# Mutating a minibinder against the thioesterase PaaI

The target is the hydroxyphenylacetyl-CoA thioesterase PaaI from Actinomycetota.

Target sequence: MYETDAAIHHLGIEILSVEEGLATVAMTVTNNMVNGHSVCHGGLVFTLADTAMAYASNSFGSMALAAGASIEFLRPAYSGQRIVATAMSPHVGRRTAYWDVTVTNPEGDTVAIFRGRTKVIDG

Starting binder: MTLAQAQKQYITDHSIIMKRLRKTRAAWQEAKENGASKDEIIRLYNKYMAVRRELKSLRKSFAKRYEKLIEKELEEAAQ

Predicted structure:
């Protein structure tokens, strides 16, 4: 999964850990990721969180795809910061699971709160 | 306790339980593959299921705490 994911390689997303129902991923914000306000583009923060959900949801051995998501941006992320997304589920159903993902900065402050839903396919 | 601190503790607790889950699951599976007695297979299955219940309890307990912490974060961000 990691070796063939061109998006995470382009962004330098690092998979820190994956366990059944829990995944942690990170990326360092680069000068190529900031918007006109010198802040990491929100869509890239979303991509990091979505990646955490993808790994956590696929940790059970079945293919799962994103079916819906929402994000709240609470604090900016700046160039040079390593931001970490942690995906977890309080409740995993057979075909549909809900995921909570928190993105944090090096100070431990919350950058974003992401909530997603996945659906198992061919499982 | 902050959201980040709670998550760090959860990740630690989750990892500890997952190590036990993998160990008990493997012991049960090996016993089946090696033709252990029915009583031994059942004993090992029950050990594995007990750890599974611990993991489900951890997830449920943290979910309640997480909801309170994110509500606080969202309220602070709205001000």
């Amino acid at each position: 999964m990691y070796e063939t994911d061109a998006a995470i390689h382009h962004l330098g997303i690092e998979i820190l850990s994956v366990e059944e129902g829990l995944a942690t991923v990170a990326m360092t914000v680069t000068n190529n990721m900031v918007n006109g306000h010198s802040v990491c583009h929100g869509g890239l923060v979303f991509t990091l969180a979505d990646t955490a959900m993808a790994y956590a949801s696929n940790s059970f051995g079945s293919m799962a795809l994103a079916a819906g998501a929402s994000i709240e941006f609470l604090r900016p992320a700046y160039s040079g910061q390593r931001i970490v997304a942690t995906a977890m589920s309080p409740h995993v159903g057979r075909r549909t699971a809900y995921w909570d993902v928190t993105v944090t900065n090096p100070e431990g402050d919350t950058v974003a709160i992401f909530r997603g839903r996945t659906k198992v396919i061919d499982g | 306790m902050t959201l980040a601190q709670a998550q760090k503790q959860y990740i630690t607790d989750h990892s500890i339980i997952m190590k036990r889950l993998r160990k008990t699951r493997a012991a049960w599976q090996e016993a089946k593959e090696n033709g252990a007695s029915k009583d031994e297979i059942i004993r090992l299955y029950n050990k594995y299921m007990a750890v599974r219940r611990e993991l489900k309890s951890l997830r449920k307990s943290f979910a309640k705490r997480y909801e309170k912490l994110i509500e606080k974060e969202l309220e602070e961000a709205a001000q």

All structures and binding effects here come from computer prediction, not from bench experiments.

## 1. L3V and Y10R

With L to V at position 3 and Y to R at position 10, the binder's predicted grip is far looser than the starting design's. Originally, L3 rests against target T102 and Y10 against target M88, but the mutant cannot be placed reliably. A shorter side chain at 3 or a charge beside methionine could each be responsible.

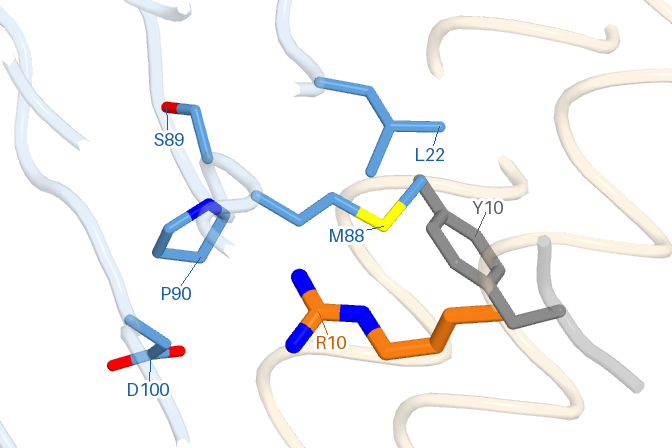
Y10R near target L22, M88 and P90, with the old side chain gray, the new one orange and target residues blue. In every panel, a dashed line is a polar contact in that particular model; the text follows the consensus of the predictions, so the two can differ.

## 2. L3K and E73I

Given L to K at position 3 and E to I at position 73, the mutant is expected to fall far short of the starting design. No trustworthy pose emerges. E73 normally forms a salt bridge with target R75 and a hydrogen bond to target T110, and isoleucine's side chain can make neither. L3's contact with target T102 may suffer too.

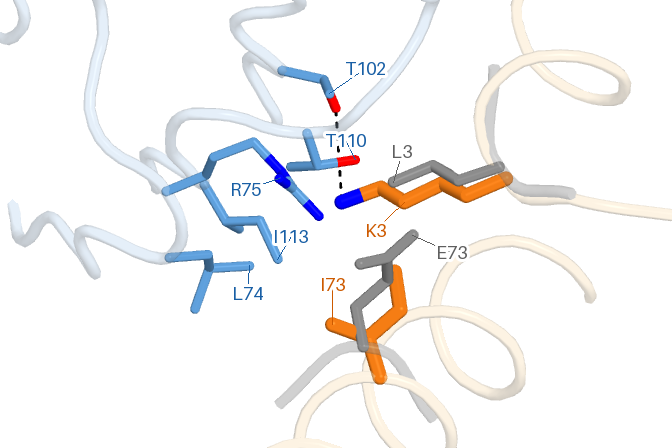
L3K and E73I with target R75, T102 and T110.

## 3. H14Y and E73Y

After H to Y at position 14 and E to Y at position 73, the modelled complex holds together less tightly than the starting one. Y14 keeps histidine's contact with target L22, but hydrogen-bonds to the target's E20 backbone instead of its E19. Y73 leans on target L74, giving up the bonds to R75 and T110. Binder R22 gains a salt bridge to E19, while binder R59 loses the E20 backbone. The new contacts apparently don't repay the lost ones.

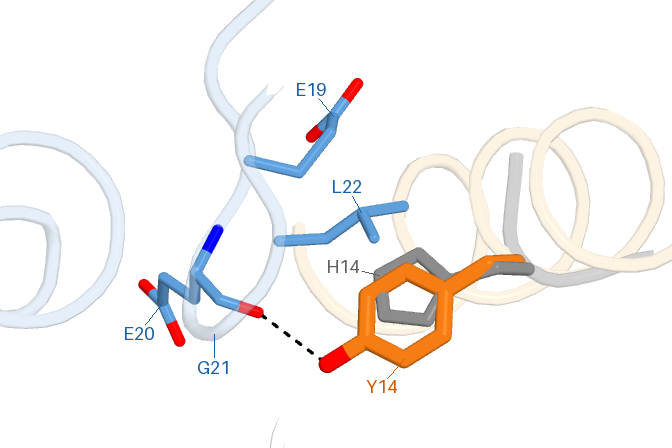
H14Y beside target E19, E20 and L22.

## 4. M18D and N46D

With M to D at position 18 and N to D at position 46, the predicted grip is tighter, and this becomes the working design. In the first helix, M18 simply lies against target E19 and E20. D18 hydrogen-bonds to the E20 backbone, despite sitting near E19's negative charge. Binder H14 also gains a bond to that backbone, S15 bonds to E19 and L21 settles against E20, though L3 leaves target T102.

This richer network plausibly outweighs the repulsion. Position 46 makes no lasting target contact either way, but its contribution isn't tested separately.

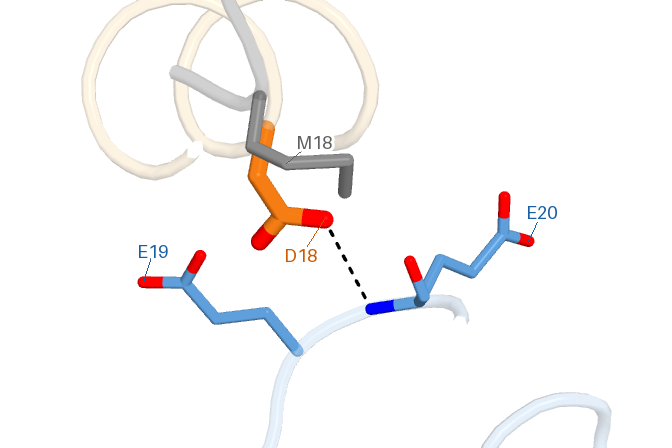
M18D beside target E19 and E20.

## 5. H14Y and K60Q

Given H to Y at position 14 and K to Q at position 60, the mutant is expected to bind far more weakly than the working design. Its placement is uncertain. K60 has no consistent target contact, so suspicion falls on losing H14, which bonds to both target E19 and the E20 backbone.

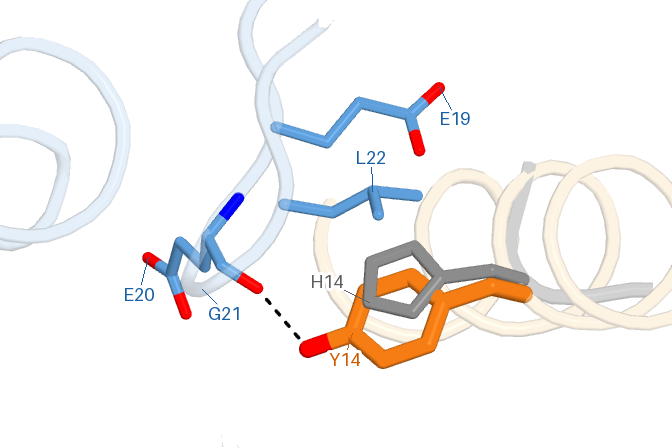
H14Y with target E19, E20, G21 and L22.

## 6. K8E and H14Y

The complex carrying K to E at position 8 and H to Y at position 14 is predicted to be much weaker, again without a dependable pose. K8 doesn't engage the target steadily. Tyrosine at 14 has now fared poorly alongside three different mutations, suggesting that the smaller histidine, able to donate and accept hydrogen bonds, fits this spot better.

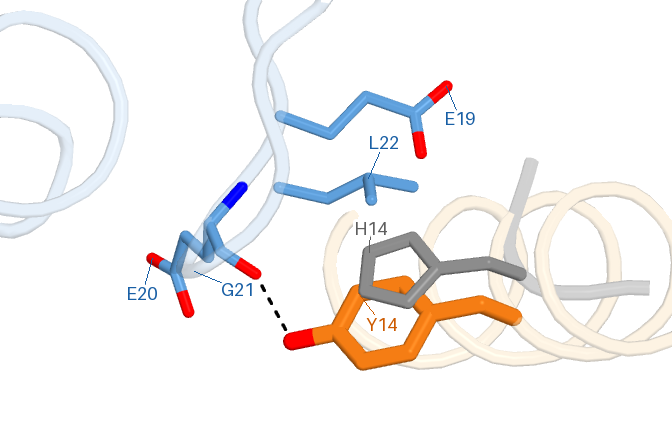
H14Y next to target residues E19 through L22.

## 7. H14A and R59K

With H to A at position 14 and R to K at position 59, the computed grip is far looser, and the binder finds no clear position. H14 and R59 both bond to the target's E20 backbone, and R59 also touches target V92. Alanine's side chain cannot hydrogen-bond, while lysine keeps the charge but lacks arginine's broad bonding group. Either could undo the hold on this loop.

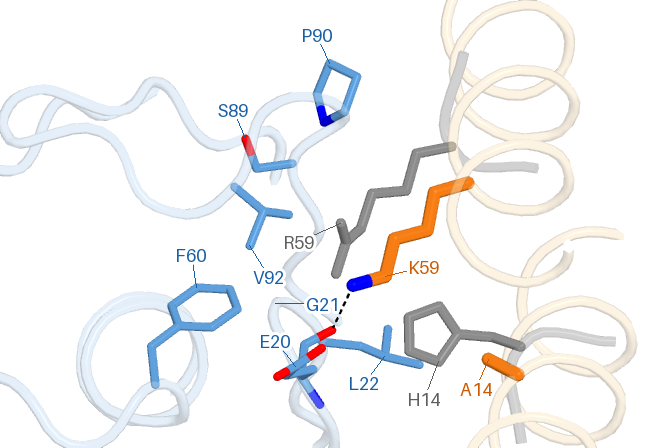
H14A and R59K around target E20, L22 and V92.

## 8. I11A and D18N

Given I to A at position 11 and D to N at position 18, the mutant is expected to fall short of the working design. I11 sits against target T86, whereas A11 only grazes target L22. N18 stays against target E19 but loses the E20 backbone bond. Binder L21 and R52 also let go of E20, although Q7 gains contact with target M88. Removing the like-charge pairing evidently isn't enough to offset these losses.

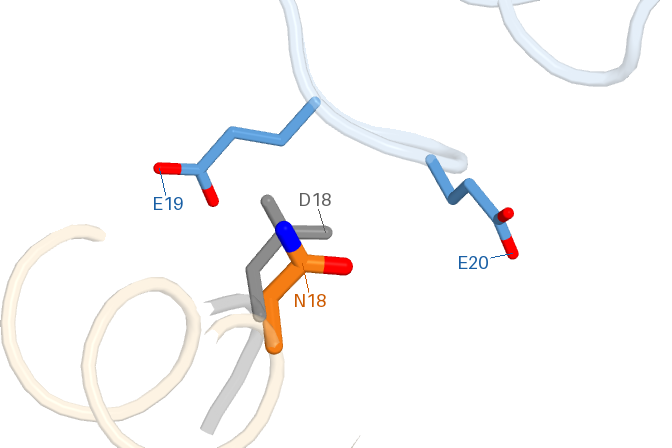
D18N beside target E19 and E20.

## 9. Q7L and I11K

With Q to L at position 7 and I to K at position 11, the complex is predicted to bind more tightly, making this the working design. L7 gives up glutamine's hydrogen bond to target T102 but stays against it. K11 keeps isoleucine's contact with target T86 and adds a hydrogen bond, and binder L3 returns to T102. Lysine's greasy stem and polar tip may suit threonine, which has both a methyl and a hydroxyl, though the two mutations can't be separated.

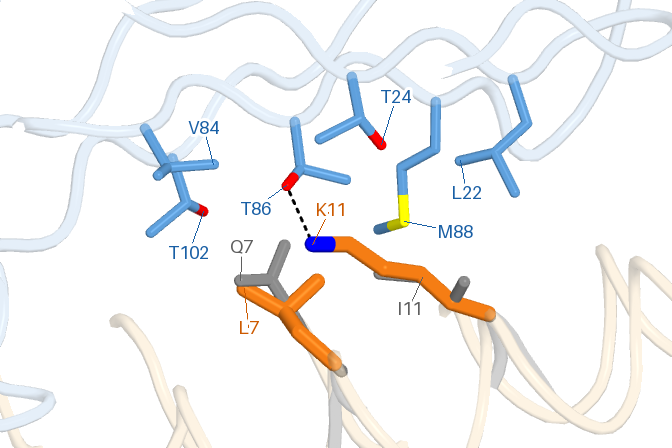
Q7L and I11K facing target T86, M88 and T102.

## 10. R22K and Y66E

After R to K at position 22 and Y to E at position 66, the predicted grip is much looser, with no credible pose. Binder R22 normally bonds to the target's V18 backbone. Y66, in the second helix, covers target M88 and D100 and hydrogen-bonds to T102. Glutamate removes that ring and would bring negative charge toward D100, a likely problem.

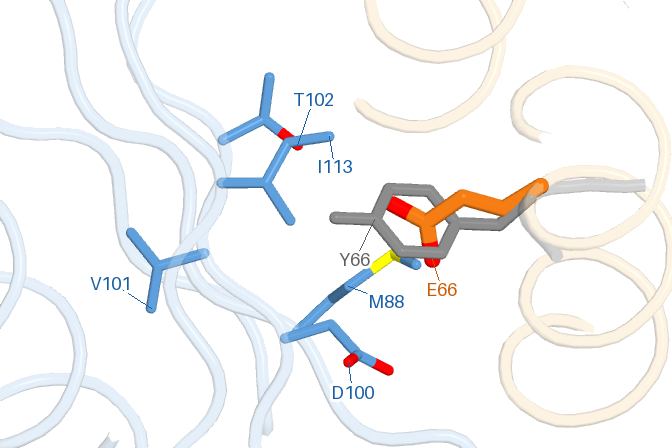
Y66E, overlaid on the earlier pose, with target M88, D100 and T102.

## 11. Y10M and R59Q

Given Y to M at position 10 and R to Q at position 59, the mutant is expected to lag far behind the working design. It cannot be positioned with confidence. Y10 spans target L22 and M88, while R59 links the target's E20 backbone and P90. Methionine lacks the flat ring, and glutamine is shorter and neutral, so both contacts may weaken.

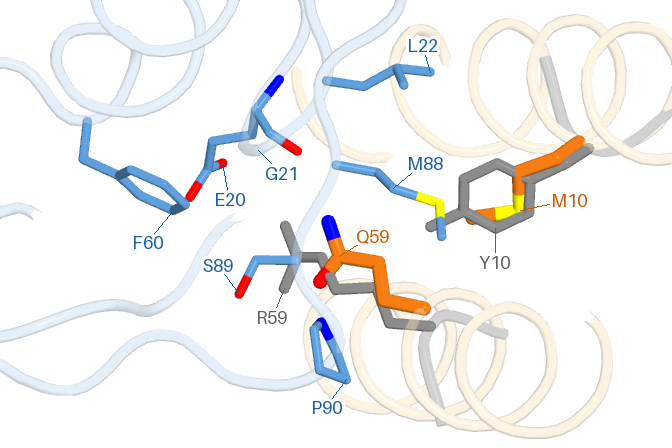
Y10M and R59Q, overlaid on the earlier pose, with target E20, L22, M88 and P90.

## 12. A6G and R52Y

The complex with A to G at position 6 and R to Y at position 52 is predicted to be far less tight. R52's salt bridge with target E20 gives way to a glancing tyrosine contact, which probably costs more than binder L74 gains by meeting target L74. Position 6 has no regular target contact, but glycine may destabilize the helix.

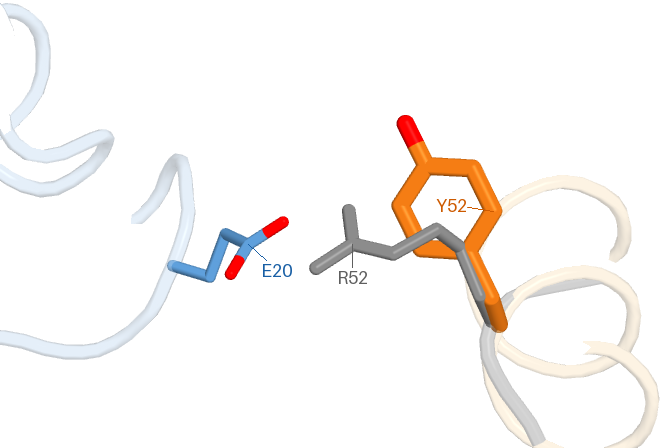
R52Y beside target E20.

## 13. L7F and L21F

With L to F at both positions 7 and 21, the modelled grip is far looser. F7 extends beyond leucine's partner, target T102, to T86 and M88. F21 lies against target E20 as leucine does, and binder R59 loses contact with target P90. The larger rings may disturb the fit, but the contacts don't clearly account for so large a drop.

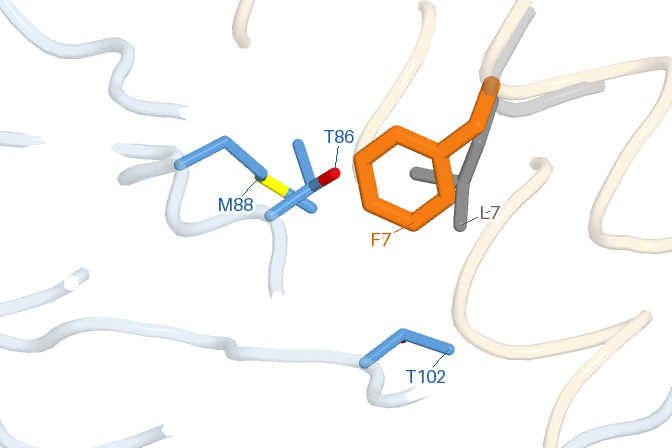
L7F against target T86, M88 and T102.

## 14. Y10A and A63D

Given Y to A at position 10 and A to D at position 63, the mutant is expected to bind far less well, and no convincing pose appears. Alanine removes the ring that covers target L22 and M88. Aspartate puts a charge where A63 nestles against target P90. Both look like poor matches for nonpolar surfaces.

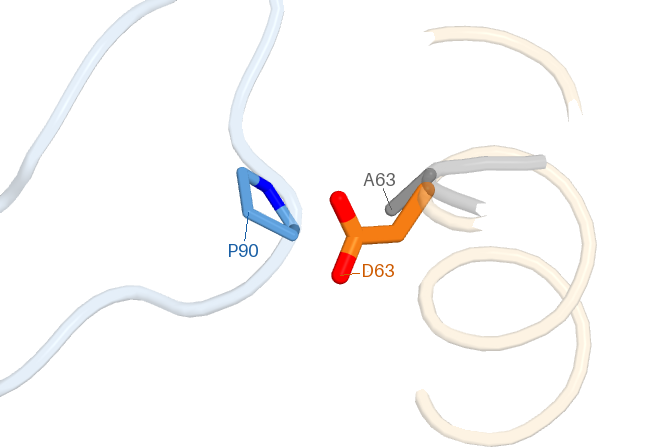
A63D, overlaid on the earlier pose, beside target P90.

## 15. L7F and R22K

The complex with L to F at position 7 and R to K at position 22 is computed to be much weaker. F7 again spreads over target T86, M88 and T102, while K22 loses arginine's bond to the target's V18 backbone and only brushes that residue. Both mutations have now failed in two pairings, and the ring's extra contacts bring no apparent benefit.

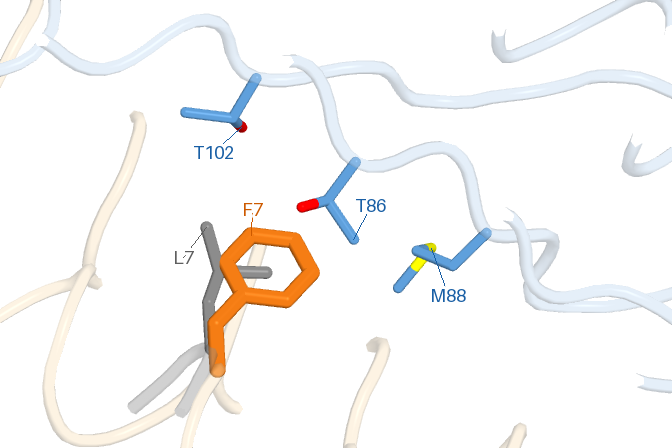
L7F with target T86, M88 and T102.

## 16. R25E and E67F

With R to E at position 25 and E to F at position 67, the predicted grip is far looser. R25's salt bridge to target E20 disappears, and binder R59 comes off target P90. Position 67 has no stable target contact before or after, so reversing the charge near E20 is the likelier cause.

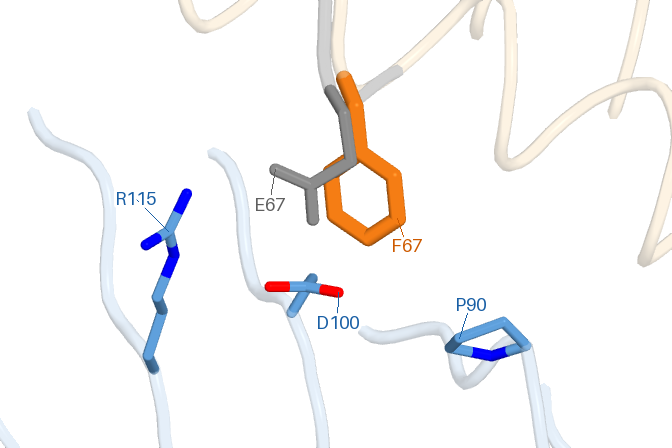
E67F near target P90, D100 and R115.

## 17. L74R and E76L

Given L to R at position 74 and E to L at position 76, the mutant is expected to surpass the working design, and it is kept. Binder L74 lies against target E72 and I113. Arginine loses I113 but adds a salt bridge to E72, which plausibly outweighs its closeness to target R115. Binder E73 also settles against target T110. Position 76 only skims target R75 either way, so its share is unclear.

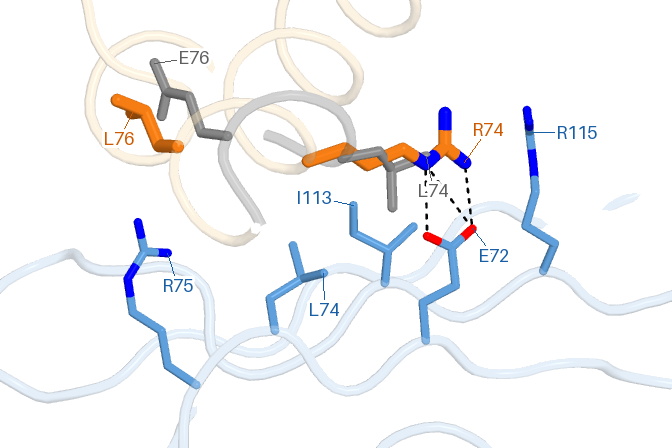
L74R and E76L with target E72, R75, I113 and R115.

## What the predictions favor

The best design is mutant 17, which combines Q7L, I11K, M18D, N46D, L74R and E76L. It has a confidently modelled interface and is predicted to bind far better than the start.

Final sequence: MTLAQALKQYKTDHSIIDKRLRKTRAAWQEAKENGASKDEIIRLYDKYMAVRRELKSLRKSFAKRYEKLIEKERELAAQ

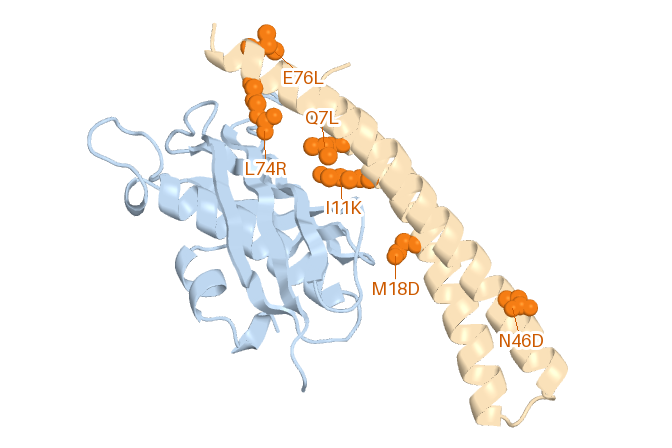
The whole final complex, with the target pale blue, the binder pale orange and the changed side chains as orange spheres.

Because mutations come in pairs, preferences at single positions are inferences. Around target E19 and E20, the predictions favor hydrogen bonds from binder H14, S15, D18 and R59, plus salt bridges from R25 and R52. Binder R22 also seems worth keeping.

Across the target's strands, they favor aromatic Y10 and Y66 on M88, leucines at 3 and 7 on T102, and the long, polar-tipped K11 on T86. Small A63 suits the neighboring target P90. Toward the binder's end, they favor opposite charges, with E73 facing target R75 and R74 facing target E72.

They argue against replacing H14, stripping arginines from around target E20, putting phenylalanine at 7, or trading the residues at 10, 63 and 66 for charged ones. A nearby like charge appears tolerable when the side chain also gains a hydrogen bond or salt bridge, as D18 and R74 do.